Engineer: The binder covers a patch of helices and loops on a TerB family tellurite resistance protein from Bacteroidales, where hydrophobic side chains mix with charged ones.

The target sequence, possibly one domain of the protein, is MDALVKSQFLCLYCMVLADGIIDALEMEKLYKIGTEQYGLTQAEITSAVRDAGTSFIFPESLPDKIRLLMNLAEIALADNDIDPTEKALMRKYIIKMGFLESNADGISDFIFSAVQNHLTLEQVLNSISNN

The starting minibinder, 73 residues long, is NNLSEEEKERFKKAFERLYDLEEKAEESSEFYEKAEEQYERIKENLKKKLGFSDDQADEFIAGYMKYLEMKYN

In silico complex, binder last:
Amino acid sequence: MDALVKSQFLCLYCMVLADGIIDALEMEKLYKIGTEQYGLTQAEITSAVRDAGTSFIFPESLPDKIRLLMNLAEIALADNDIDPTEKALMRKYIIKMGFLESNADGISDFIFSAVQNHLTLEQVLNSISNN
Amino acid sequence: NNLSEEEKERFKKAFERLYDLEEKAEESSEFYEKAEEQYERIKENLKKKLGFSDDQADEFIAGYMKYLEMKYN
């Protein structure tokens, strides 16, 4: 499994851990993302999130960054409520991805809103292009 | 996993203490024993309260330490 793919699932798993020890609904969303978006088996996803040697590596392209942020938001919104610890973790990820810290809260609010309104990645990327 | 909110909070605090002890153990060997004791305490509680195997508990602790690394850095 590619190191960037492993890192993305580690990021998603940390979002699962942020609001509790283990949340079955959030884990279900994590597996759904892996199988539907990445074509992974559940065993491969489990391996990626439990491998202690997995490092945090972030996507370089804007579309890949936005895709990861939207997946993170989908996990955080699994119960239709955003825990403050999940919001704080989202902010950290945005900064670690290289976005300006001054923009982090605005980007976070935008991504959560987009996922709440069921926008596709394409719709979100088009919105960013139009300013 | 049907932990009460109080039990979840105790686990979170126990993990936070382990993270702190492991960082201190990197700087000073006197904290090595305290970190090992805390690790085994968490592991026993995971097995007792959540039915984890040895390997499941070790994997979960490693994952939670990764989460704390991201949270604090």

Analyst: None of these binders has been made or assayed, so every structure and binding effect is a prediction.

Engineer: What does Y67M+Y72H do? In the binder's third helix, Y67 rests against target C14, L17, A18 and L89, while Y72 grazes target K92.

Analyst: The pair is predicted to be harmless but no help, so the starting design remains the reference. M67 keeps target C14 and L17 and trades A18 and L89 for T85, while H72 makes no lasting contact. A flexible hydrophobic chain can apparently stand in for the ring.

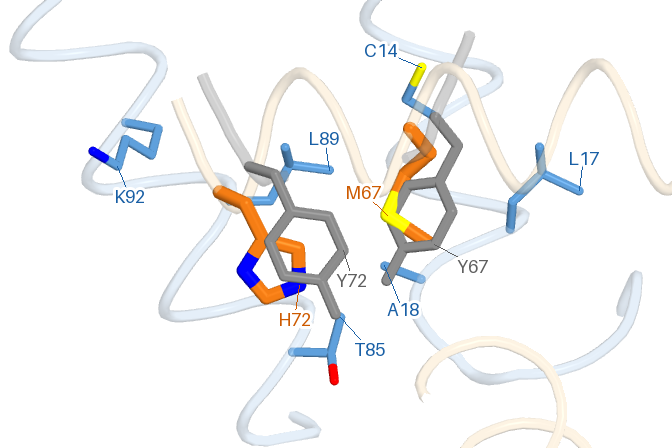
Y67M+Y72H near target C14, L17, T85 and K92, with old side chains gray, new ones orange and target residues blue. Dashes in these pictures mark polar contacts in a single prediction; the description keeps to bonds found in a majority of the models.

Engineer: And Y32E+E59D? Binder Y32, in the second helix, is off the interface, and E59, in the third, forms a salt bridge with target R50.

Analyst: That is a predicted gain, and it becomes the reference. D59 keeps the bridge and adds hydrogen bonds to target Y31 and T46, while E32 stays clear. The shorter acid probably fits this polar cluster better, though neither substitution appears alone.

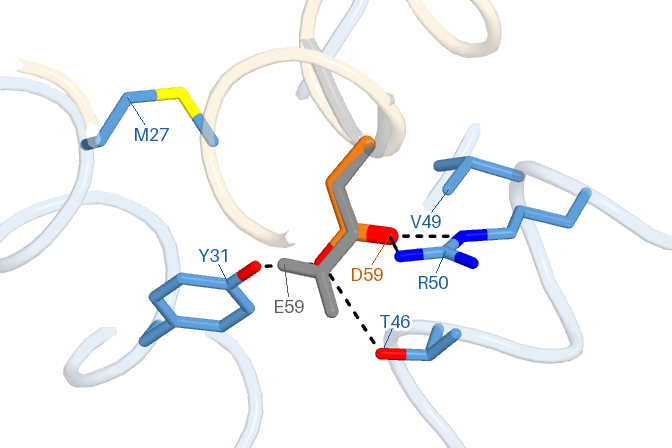
E59D beside target Y31, T46 and R50, with the old binder laid onto the new pose.

Engineer: Next is F60I+K66L, both in the third helix. F60 touches target L17, I21, I22 and M27; K66 touches target L10 and hydrogen-bonds to the backbone of T54.

Analyst: This design is predicted to bind far better and takes over as the reference. I60 keeps only target I22 and M27, but L66 nestles among target L10, C14, T54 and F56. Covering that greasy patch with leucine instead of a charged chain plausibly outweighs the lost hydrogen bond, though I60 may contribute.

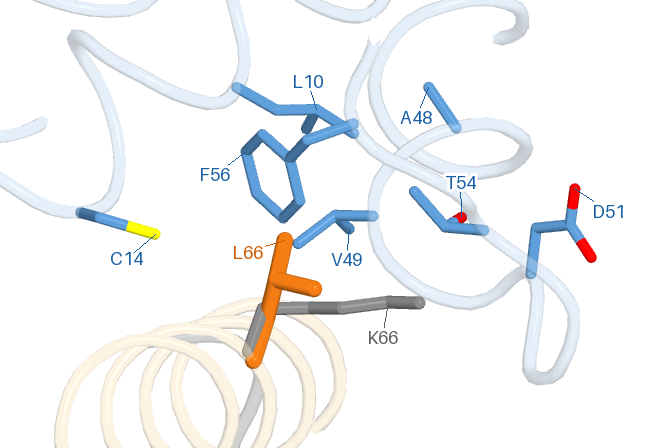
K66L among target L10, C14, T54 and F56.

Engineer: What about F15M+G63L? F15, in the binder's first helix, leans on target I22, and G63, in the third, skims target Y13, L17 and V49.

Analyst: The predicted loss is large, and no reliable bound arrangement emerges. Glycine may let the helix lie close to the target, leaving no room for leucine, but M15 could share the blame.

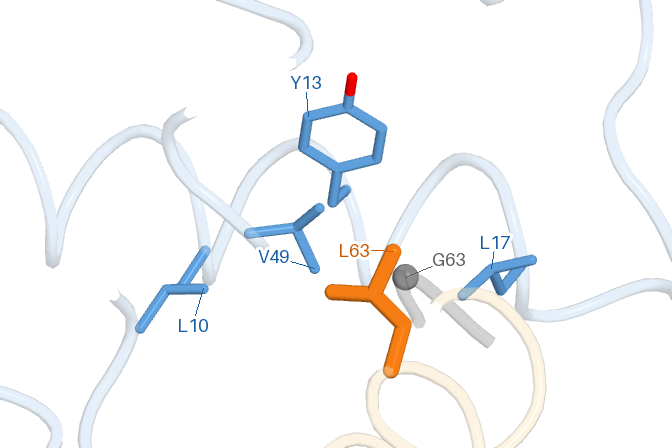
G63L with target L10, Y13, L17 and V49.

Engineer: How does N1Y+G63W fare? The binder's terminal N1 brushes target D23, and G63 has the same light contacts.

Analyst: It is expected to be a much weaker binder, with its placement uncertain. Another bulky residue at binder position 63 strengthens the suspicion of crowding.

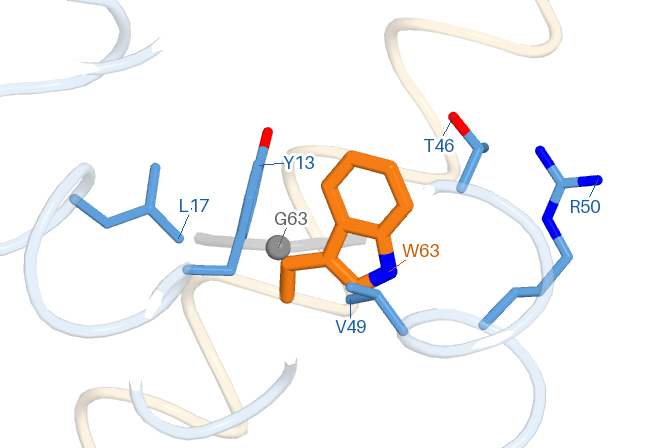
G63W with target Y13, L17 and V49.

Engineer: Consider D59A+A62D. Binder D59 bonds to target Y31, T46 and R50, and A62, a turn along the helix, sits against target V49 and R50.

Analyst: The combination is predicted to be very damaging. A59 touches only target V49, and D62 hardly engages. Binder D55 and D58 now pair with target R50, so a nearby negative charge seems a poor replacement for the whole network around D59.

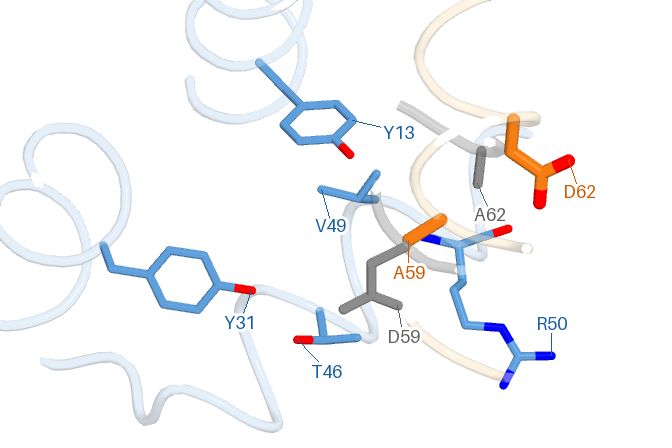
D59A+A62D near target Y31, T46, V49 and R50.

Engineer: Then there is D59T+Y64N+L66H+Y72R. In the reference, D59 has that network, Y64 lies on target L17, L66 covers the patch around target L10, and Y72 grazes target K92.

Analyst: It is predicted to bind far worse. T59 hydrogen-bonds to target R50 but cannot form a salt bridge, N64 nearly lets go of target L17, and H66 gives up target C14 and F56. R72 remains marginal. Lost charge pairing and lost hydrophobic cover probably add up.

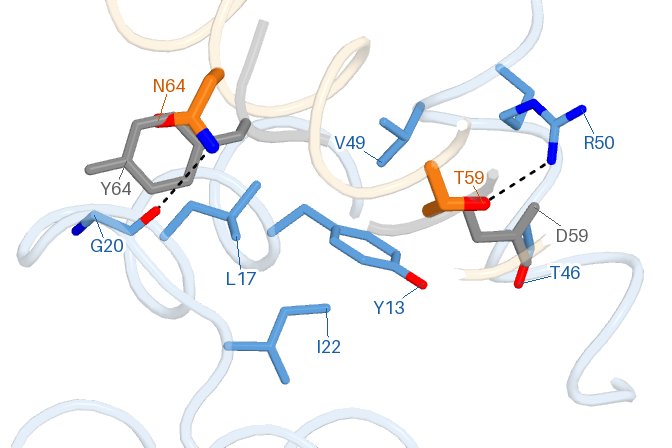
D59T+Y64N near target L17, G20, V49 and R50.

Engineer: What happens with L50F+M70I? L50, in the binder's second helix, meets target I22; M70, late in the third, reaches target F56, K92, Y93 and K96.

Analyst: A large predicted loss follows. F50 shifts to target I21, D23 and A24, and binder F15 and F52 also lose target I22. I70 keeps target F56 and gains C14 and L89, but leaves K92, Y93 and K96. Either the rearranged loop contacts or isoleucine's shorter reach could be responsible.

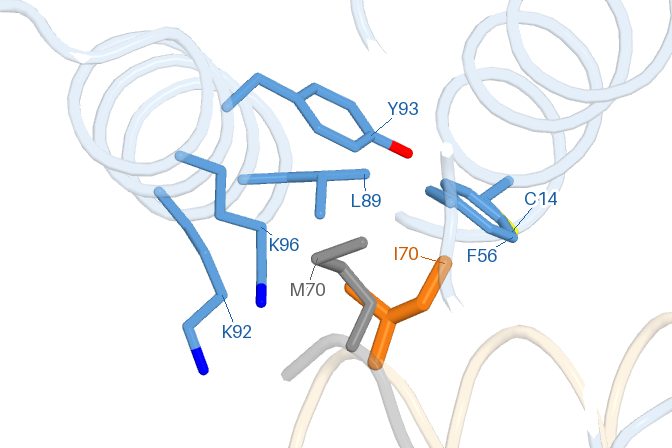
M70I among target C14, F56, L89, K92, Y93 and K96.

Engineer: And D59E+L66F? That changes the acid beside target R50 and the leucine against target L10, C14, T54 and F56.

Analyst: The design is predicted to bind worse. E59 hydrogen-bonds to target Y13, Y31 and T46 but here misses the bridge to R50. F66 keeps most of the patch, exchanging target T54 for A52. Both preserve the chemistry, so side-chain size may matter too.

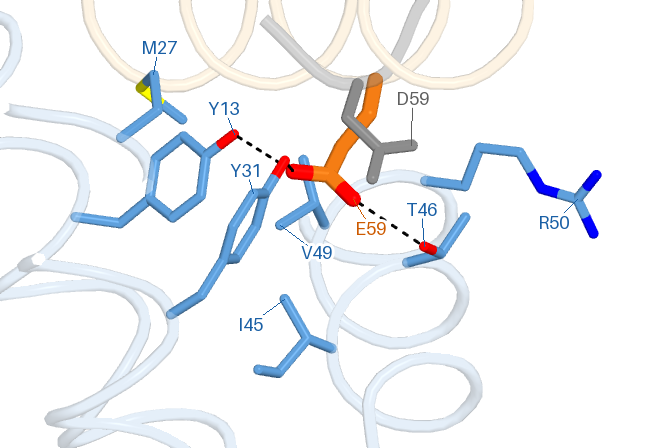
D59E beside target Y13, Y31, T46 and R50.

Engineer: What of K12H+Y64R? Binder K12, in the first helix, touches target G20, and Y64 rests on target L17.

Analyst: These are predicted to be strongly harmful, and the complex has no dependable structure. A charged group may suit target L17 poorly, but there are no trustworthy contacts to check that against.

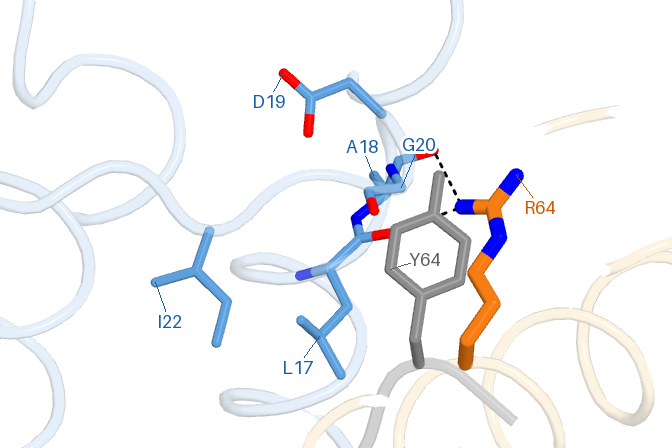
Y64R near target L17, A18, G20 and I22.

Engineer: Take K12Y+G63M+L66F+M70V. Binder K12 meets target G20, G63 skims target L17 and its neighbours, and L66 and M70 share target F56.

Analyst: This is expected to be a far weaker binder, and its position on the target is unresolved. The causes cannot be separated, though it fits the pattern of trouble whenever binder G63 is enlarged.

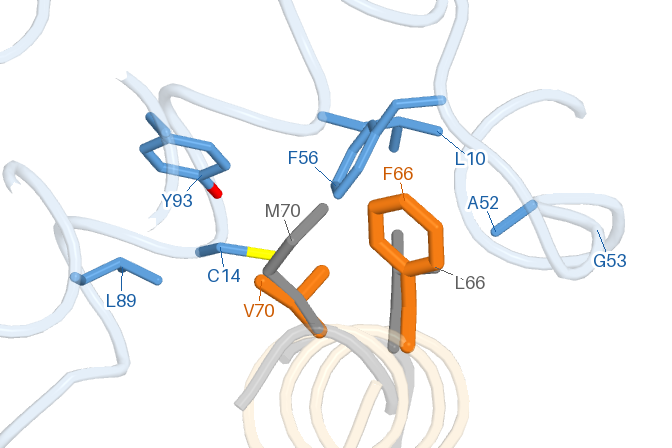
L66F+M70V near target L10, C14, F56 and Y93.

Engineer: How about N2K+Q38E+D55E+I60M? Binder N2 and Q38 make no lasting contact, D55 has a backbone hydrogen bond with target R50, and I60 touches target I22 and M27.

Analyst: The set is predicted to be advantageous and becomes the reference. M60 adds target L17 while keeping I22 and M27, E55 retains the backbone bond, and K2 and E38 stay clear. Binder N1 also gains hydrogen bonds to target E26 and the I21 backbone. Methionine's reach is a plausible cause, though it is not isolated.

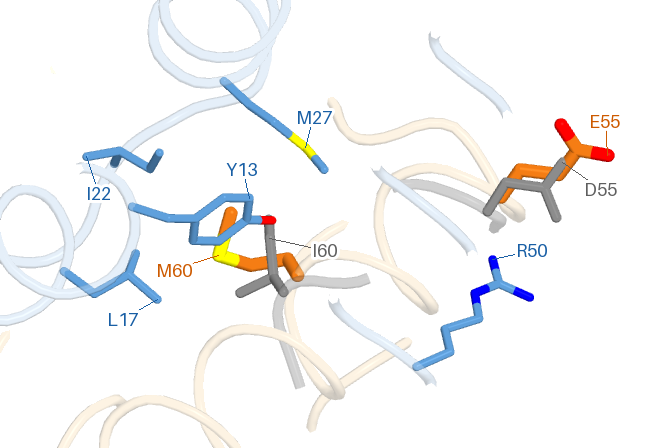
I60M+D55E near target L17, I22, M27 and R50.

Engineer: What does M60F+L66K give? It restores the starting residues where M60 spans target L17, I22 and M27, and L66 covers the patch around target L10.

Analyst: It gives a large predicted loss. F60 trades target M27 for I21. K66 regains its bond to the target T54 backbone but abandons C14 and F56, and binder N1 loses its hydrogen bonds. This mirrors the earlier result at these positions and again suggests that hydrophobic cover matters.

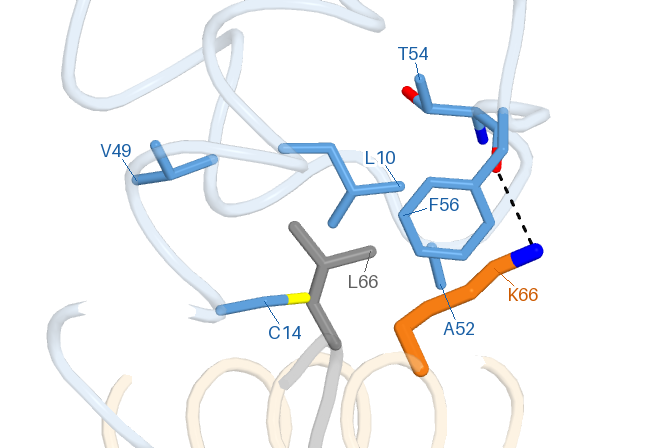
L66K among target L10, C14, T54 and F56.

Engineer: And K12P+Q56A? Binder K12 now lies against target I21, while Q56, early in the third helix, touches target M27 and hydrogen-bonds to E28.

Analyst: The design is predicted to bind much worse. Neither new residue holds on to the target, and binder N1 loses its contacts as well. Proline may distort the first helix, and alanine has no side-chain group to bond with target E28.

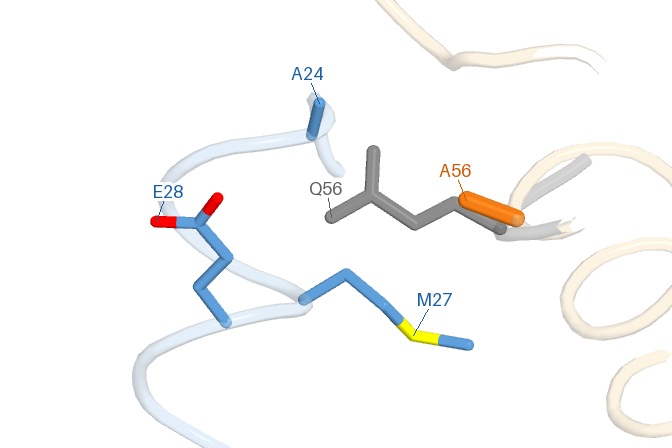
Q56A near target A24, M27 and E28.

Engineer: Where does F52M+L66E land? F52, in a binder loop, lies across target I22, D23, A24 and M27, and L66 sits among target L10, C14, T54 and F56.

Analyst: It is predicted to be highly damaging. M52 loses steady contact, and E66 leaves the patch for target A52 and the G53 backbone. The aromatic ring is probably missed, and an acid seems ill suited to the hydrophobic surface.

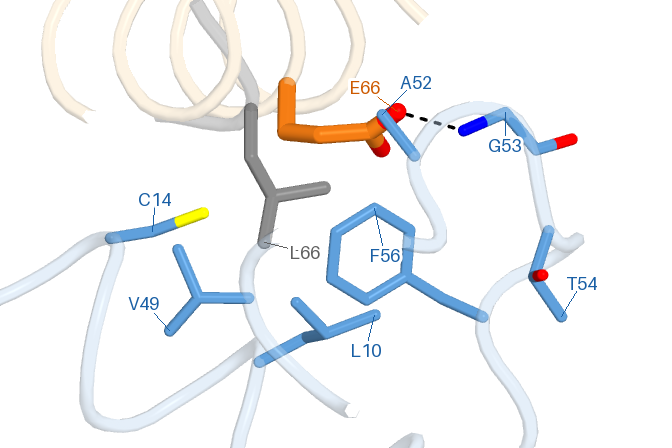
L66E near target L10, A52, G53 and F56.

Engineer: What about N45R+L66R? Binder N45, in the second helix, is off the interface, and L66 has the same contacts as before.

Analyst: This is expected to be a weaker binder, so the reference stands. R45 does not engage. R66 touches target L10, V49 and F56 and hydrogen-bonds to the backbone at A48, D51 and T54, but loses C14. Its long chain may preserve some hydrophobic cover, yet the added bonds do not seem to repay the rest.

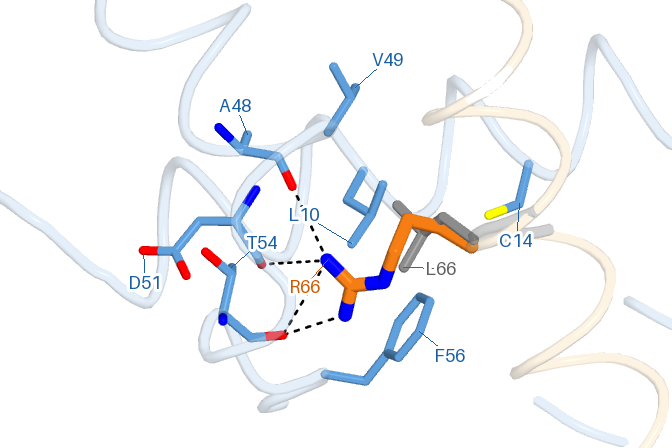
L66R among target L10, A48, D51, T54 and F56.

Engineer: Which design is best overall?

Analyst: The one carrying N2K+Y32E+Q38E+D55E+E59D+F60M+K66L relative to the start. It is predicted to bind far better than the starting design, with a confidently modelled interface.

Its sequence is NKLSEEEKERFKKAFERLYDLEEKAEESSEFEEKAEEEYERIKENLKKKLGFSDEQADDMIAGYMLYLEMKYN

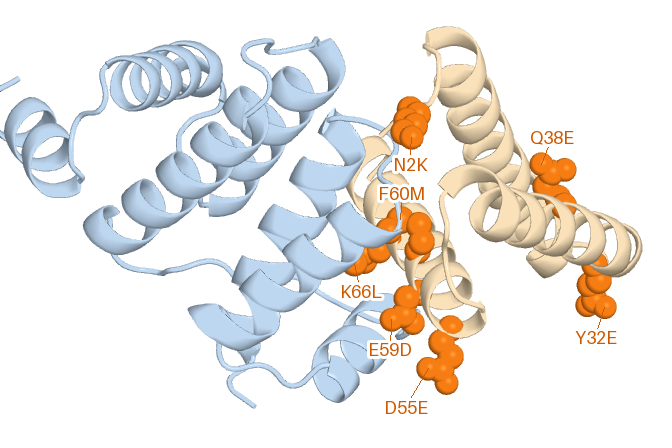
The whole final complex, with the target pale blue, the binder pale orange and side chains that differ from the start as orange spheres.

Engineer: So what does this target want from a binder?

Analyst: The predictions favor a close-lying third helix, although substitutions always come in groups, so individual preferences are inferred. They favor leucine at binder position 66 against target L10, C14 and F56, methionine at 60 across target L17, I22 and M27, and aspartate at 59 linking target Y31, T46 and R50.

Around that core, they favor keeping binder G63 and A62 small, Y64 against target L17, M70 reaching target Y93 and K96, and Q56 bonded to target E28. Binder F52 and the first helix hold the target's loop from I21 to D23, while position 67 appears to accept tyrosine or methionine. The predictions disfavor bulk at binder position 63, charged or polar residues at 64 and 66, removing the acid at 59, and proline at 12.